Biochemist: Which surface does this minibinder cover? The target is an HTH marR-type domain-containing protein from Secundilactobacillus.

Its sequence is: MEQDQITTIRQFNREYVQLLGVLDRRVFDTELPFPEARILLMIFEQQSIRPIDVAAALSVDKGYVSRLIRQLEAKQFVKKVPSAQDGRSKLLQLTSAGVALAQQIDADSNAQITQLFDPLTVEDKKAALQAIKTLQQLLLK

The 65-residue binder starts as: MTVEELLDKAKEFAPSLVSAAEKQYEEKGNIDAAIALLKYAEKKSQGEAKSFFKELIEKLEKEKQ

Structural biologist: Binder helices 2 and 3 cover a target helix from S96 to D108, the neighbouring K75 to F77, and a loop at D29 to E31. All structures here are computer models, and all effects on binding are calculated from them, not measured.

Biochemist: What do L17→S and A20→I do in the first round?

Structural biologist: Binder L17 rests on target T30, and A20 on target A100 and Q104. Predicted affinity decreases, and no reliable binding pose emerges. Lost hydrophobic contact at 17 or crowding at 20 could be responsible.

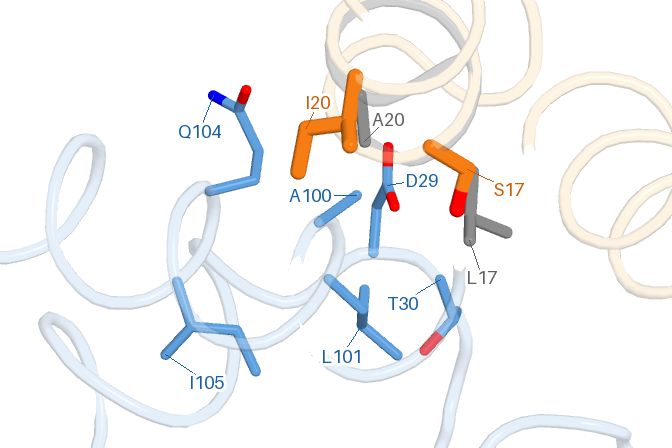
L17→S and A20→I near target T30, A100 and Q104, with old side chains gray, new ones orange and target residues blue. Each close-up shows one of several predicted models, with close polar atoms joined by dashes; the discussion ignores those that don't recur across predictions.

Biochemist: And P15→G?

Structural biologist: P15, at the start of helix 2, touches target D29. The variant comes out behind in the prediction, its placement uncertain. Flexible glycine may loosen a turn that proline holds in shape.

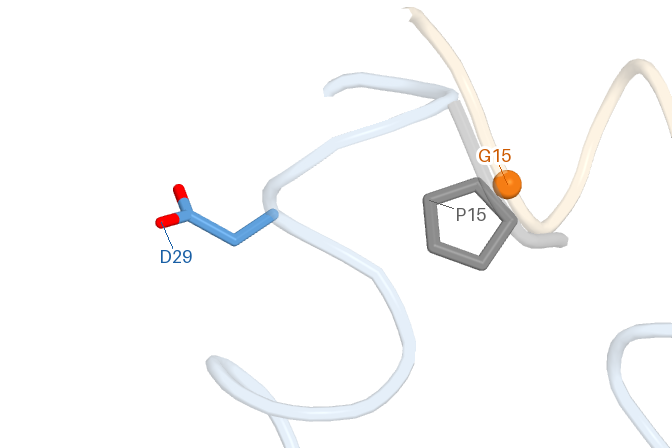
P15→G beside target D29.

Biochemist: What about A14→S with A33→E?

Structural biologist: Loop residue A14 grazes target D29, while A33 in helix 3 sits against target S96 and A97. Predicted affinity decreases, with no dependable pose. Glutamate may be too large there, but neither mutation is tested alone.

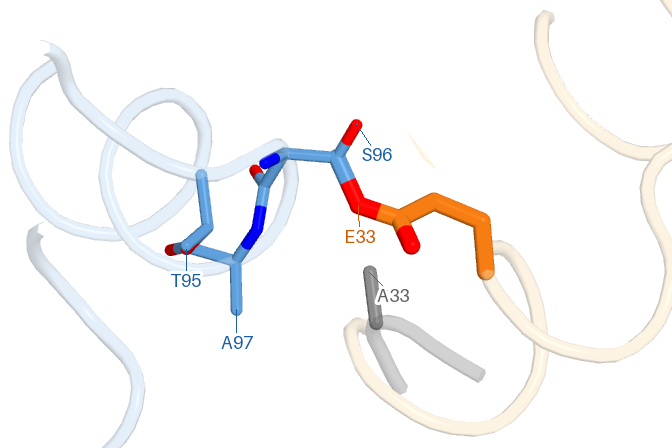
A33→E near target T95, S96 and A97.

Biochemist: How do S16→Y and L17→H fare?

Structural biologist: S16 makes a backbone hydrogen bond with target D29 and also bonds to D108; L17 touches target T30. The pair falls behind in the prediction and cannot be placed confidently. Two rings may fit poorly beside the target loop.

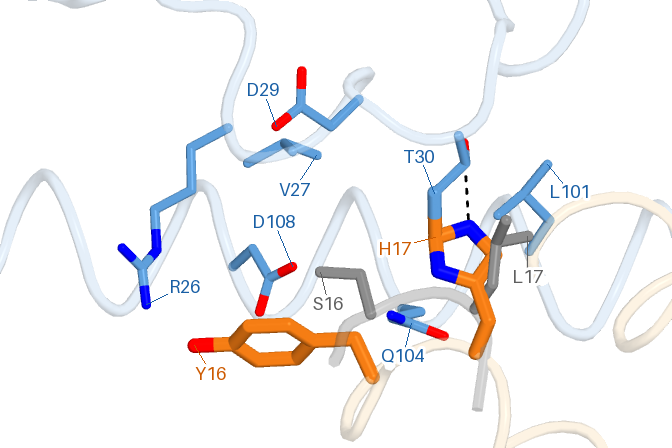
S16→Y and L17→H near target D29, T30 and D108.

Biochemist: And L17→S by itself?

Structural biologist: Replacing the leucine against target T30 decreases predicted affinity even without A20→I. The pose is unresolved, but small, polar serine probably cannot supply leucine's hydrophobic packing. The starting design remains the baseline.

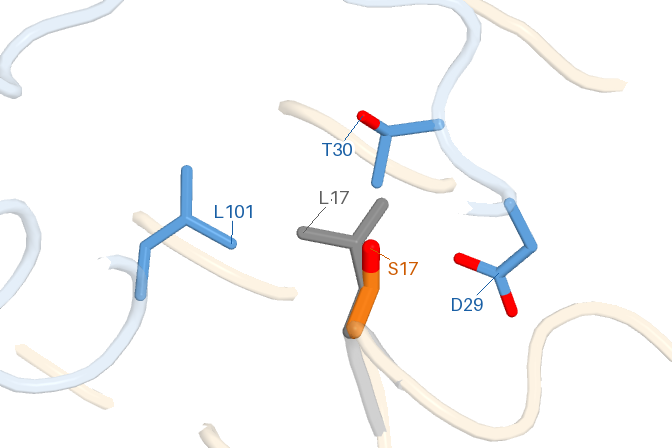
L17→S near target D29, T30 and L101.

Biochemist: What happens with S16→T?

Structural biologist: This replaces the serine bonded to target D29 and D108. Predicted affinity increases, making it the new baseline. T16 keeps the D108 bond, hydrogen-bonds with target E31, including through the backbone, and packs against Q104. Binder L17 now reaches target L101, and binder S19 and K23 engage Q104, though binder N30 loses its bond to target S96. Threonine keeps the hydroxyl and adds a methyl group, which may seat helix 2 more snugly.

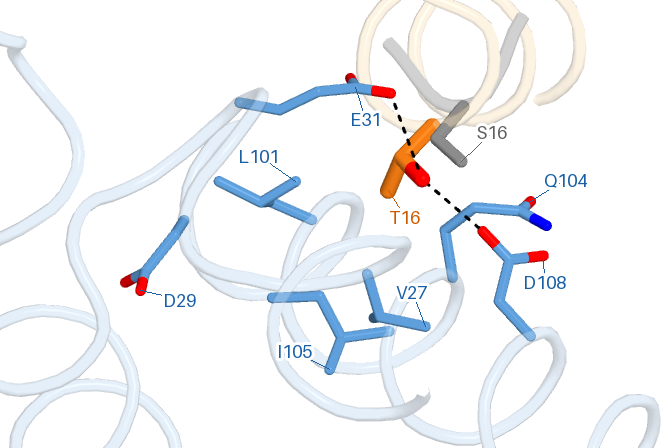
S16→T near target D29, E31, Q104 and D108.

Biochemist: What does L17→I do on that baseline?

Structural biologist: L17 now lies against target E31 and L101, with a backbone hydrogen bond to E31. Isoleucine comes out behind in the prediction, without a convincing pose. It is just as large and hydrophobic, so branching nearer the backbone may be the problem.

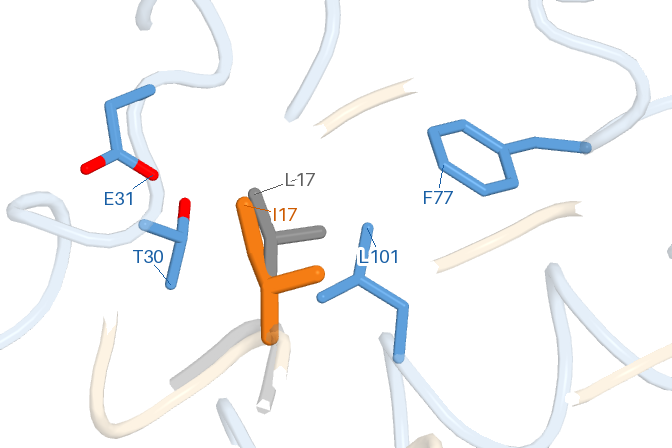
L17→I near target E31, F77 and L101.

Biochemist: And L17→P?

Structural biologist: The same contacts with target E31 and L101 are at stake. Predicted affinity decreases sharply, and the placement is unreliable. Proline lacks both leucine's reach and a backbone NH to donate, and it may distort the helix.

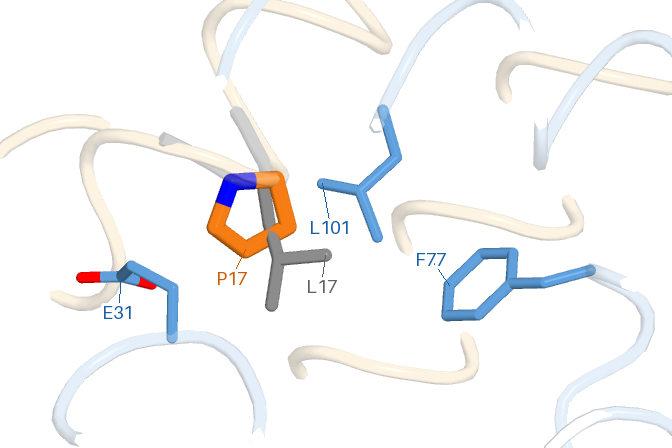
L17→P near target E31, F77 and L101.

Biochemist: What about L37→H, in helix 3?

Structural biologist: L37 nestles against target F77 and A97. The variant comes out behind in the prediction. The binder adopts a different pose, with H37 against target L23, suggesting that the polar ring suits the original hydrophobic patch poorly.

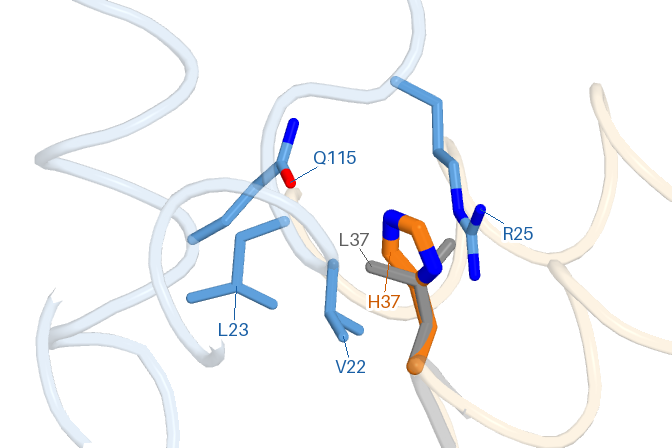
L37→H with target V22, L23, R25 and Q115.

Biochemist: How does the round with Q24→L and N30→D go?

Structural biologist: Q24 in helix 2 touches target A100, and the binder's loop residue N30 only brushes target S96. The pair comes out ahead in the prediction, and both join the baseline. L24 covers target S96 and A100, and D30 hydrogen-bonds to S96, while binder A20 loses contact with Q104. Leucine plausibly suits A100's methyl group, and aspartate can accept a bond from serine, but their contributions cannot be separated.

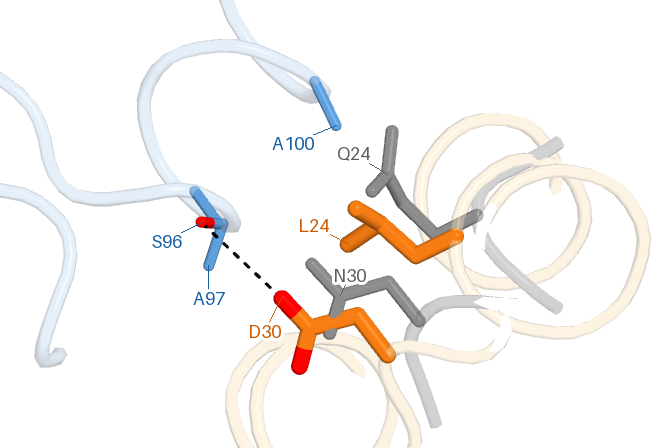
Q24→L and N30→D near target S96, A97 and A100.

Biochemist: What follows from T16→H?

Structural biologist: T16 hydrogen-bonds with target E31 and D108 and touches Q104 and I105. Predicted affinity decreases. Histidine bonds with target D29, Q104 and D108, and binder K44 gains a bond to the E31 backbone. However, binder L17 and L37 both leave target L101, and S19 leaves Q104. The new hydrogen bonds apparently do not repay the lost packing.

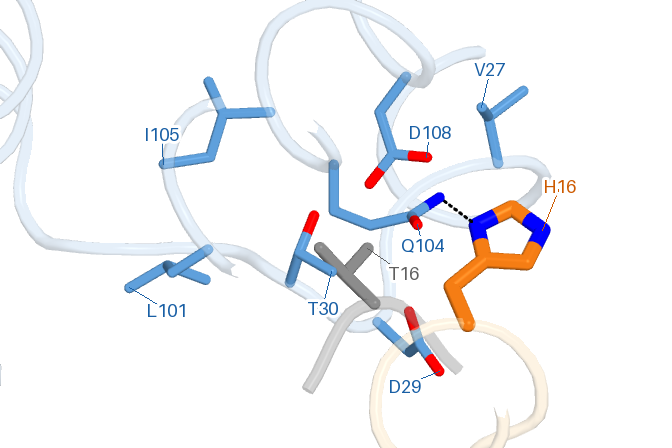
T16→H near target D29, L101, Q104 and D108.

Biochemist: And A14→P?

Structural biologist: A14 makes only glancing contact with target E31. Proline comes out far behind in the prediction, with no trustworthy pose. That contact hardly explains it; perhaps proline restricts the loop leading into helix 2.

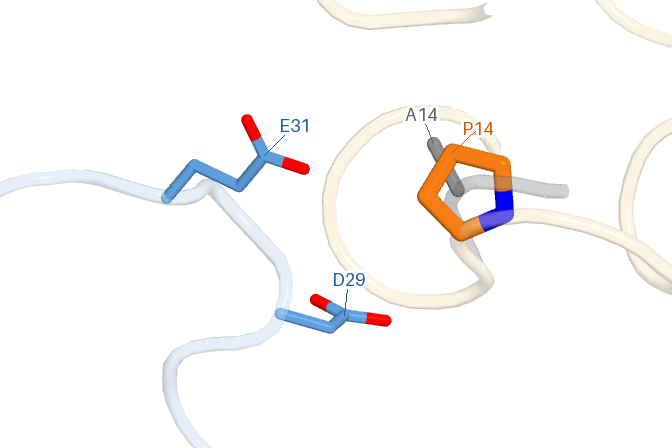
A14→P beside target D29 and E31.

Biochemist: What about P15→M with D30→Y?

Structural biologist: P15 skims target E31, and binder D30 bonds to target S96. Predicted affinity decreases greatly, leaving the pose uncertain. Losing proline's rigidity, aspartate's bond or both could account for it.

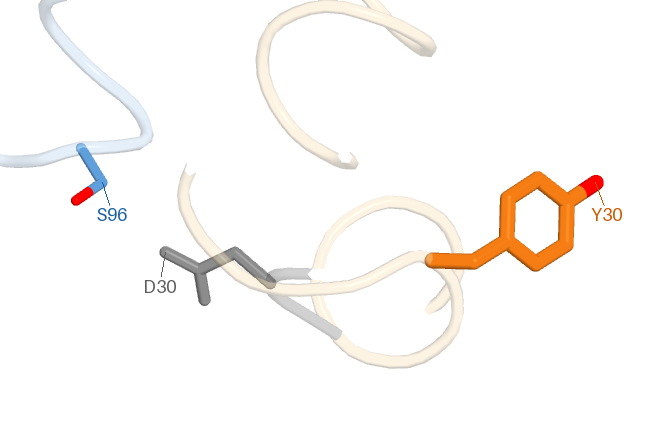
D30→Y beside target S96.

Biochemist: And P15→H alone?

Structural biologist: Again the proline has just a light touch on target E31. The variant lands far behind in the prediction and has no clear placement. Together with the glycine result, this suggests that proline matters for shaping the start of the helix.

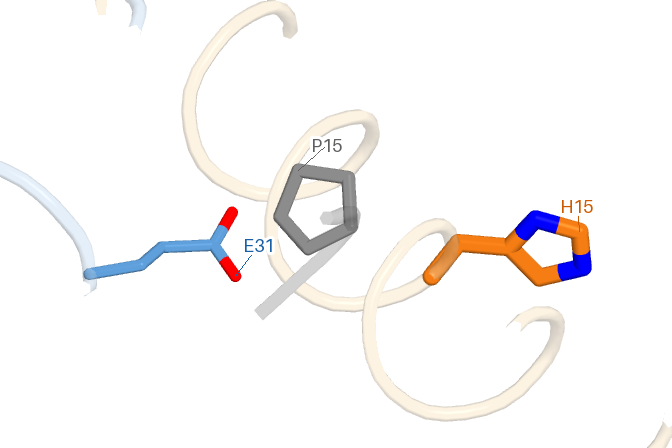
P15→H beside target E31.

Biochemist: What does L37→D do?

Structural biologist: In this baseline, L37 contacts target F77, A97 and L101. There is a large decrease in predicted affinity. No pose is dependable, but burying a charge among those nonpolar side chains would probably be costly.

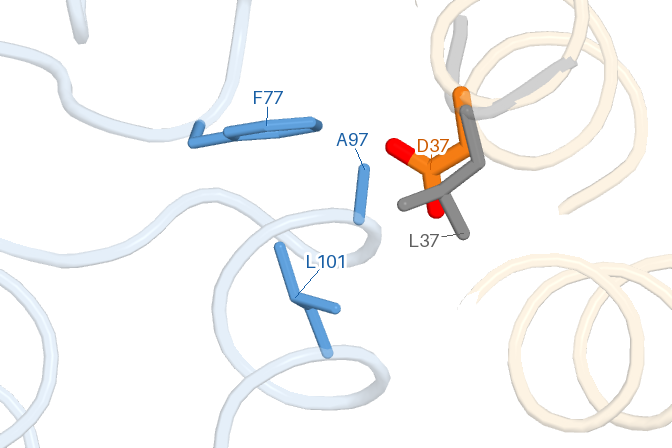
L37→D near target F77, A97 and L101.

Biochemist: How about T16→S with A33→E?

Structural biologist: T16 bonds with target E31 and D108 and packs against Q104 and I105; A33 meets target S96 and A97. The pair comes out far behind in the prediction, without a settled pose. It removes the methyl group favored earlier and puts a long, charged side chain at a close contact, so either could contribute.

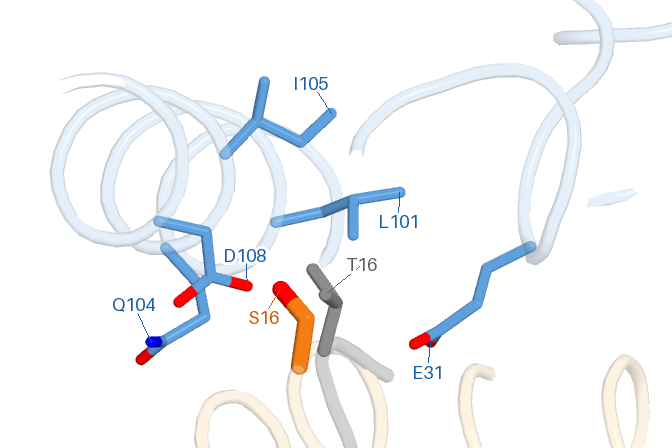
T16→S near target E31, Q104, I105 and D108.

Biochemist: And A20→D?

Structural biologist: Binder A20 faces target A100. Predicted affinity decreases steeply, and the binder cannot be positioned reliably. The helices probably approach too closely here for a larger, charged group.

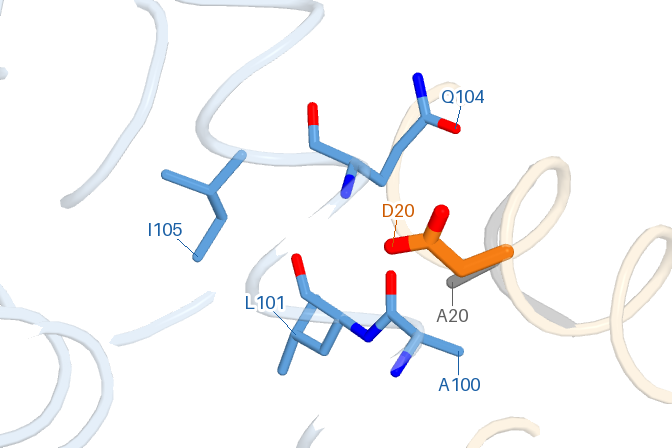
A20→D near target A100, L101 and Q104.

Biochemist: What happens with L37→A?

Structural biologist: This shortens the leucine lying on target F77, A97 and L101. It falls far behind in the prediction, with no credible pose. Alanine is nonpolar and favors helices, so the position seems to need bulk as well.

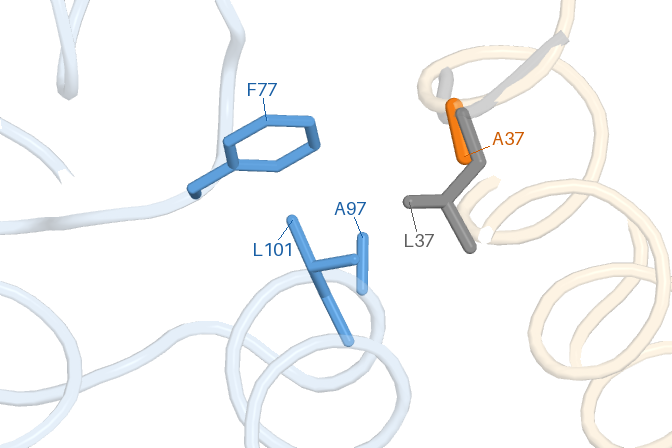
L37→A near target F77, A97 and L101.

Biochemist: And A36→V?

Structural biologist: A36 in helix 3 touches target Q76. Predicted affinity increases, and the mutation enters the baseline. Valine keeps that contact and also reaches target F77 and A97, probably extending the hydrophobic packing beside binder L37.

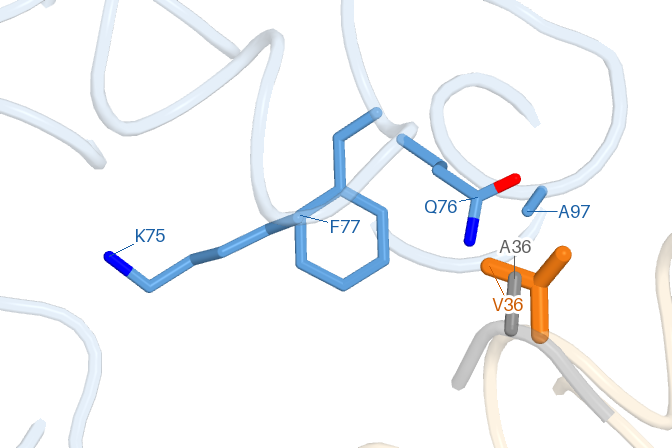
A36→V near target Q76, F77 and A97.

Biochemist: Which design is best overall?

Structural biologist: The one carrying S16→T, Q24→L, N30→D and A36→V, which comes out far ahead of the start in the prediction and has a confidently modelled interface.

Its sequence is: MTVEELLDKAKEFAPTLVSAAEKLYEEKGDIDAAIVLLKYAEKKSQGEAKSFFKELIEKLEKEKQ

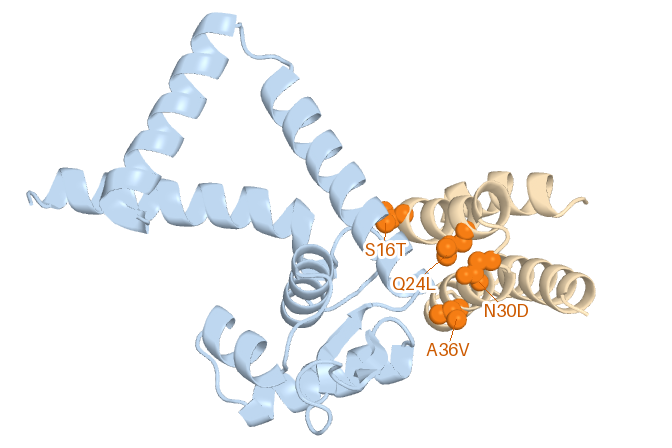
The final complex, with the target pale blue, the binder pale orange and side chains that differ from the start as orange spheres.

Biochemist: So what does this target want from a binder?

Structural biologist: The predictions favor well-fitted hydrophobic side chains over target F77, A97 and L101: leucines at binder positions 17 and 37, and valine at 36. At 16 they favor threonine, which bonds to target D108 while packing against Q104 and I105.

Alanine seems to suit 20 and 33, close against the target helix, although 33 changes only alongside other mutations. L24 and D30 are favored as a pair, but the D30 bond to target S96 is not among the final contacts. Binder S19 and K23 meet target Q104, Y40 meets K75 and F77, and K44 meets E31; alternatives at those positions are untested.

The predictions also favor keeping A14 and P15, despite their minimal contact. They argue against proline at 14 or 17, a ring at 16, aspartate at 20 or 37, and shrinking either of the leucines that reach target L101.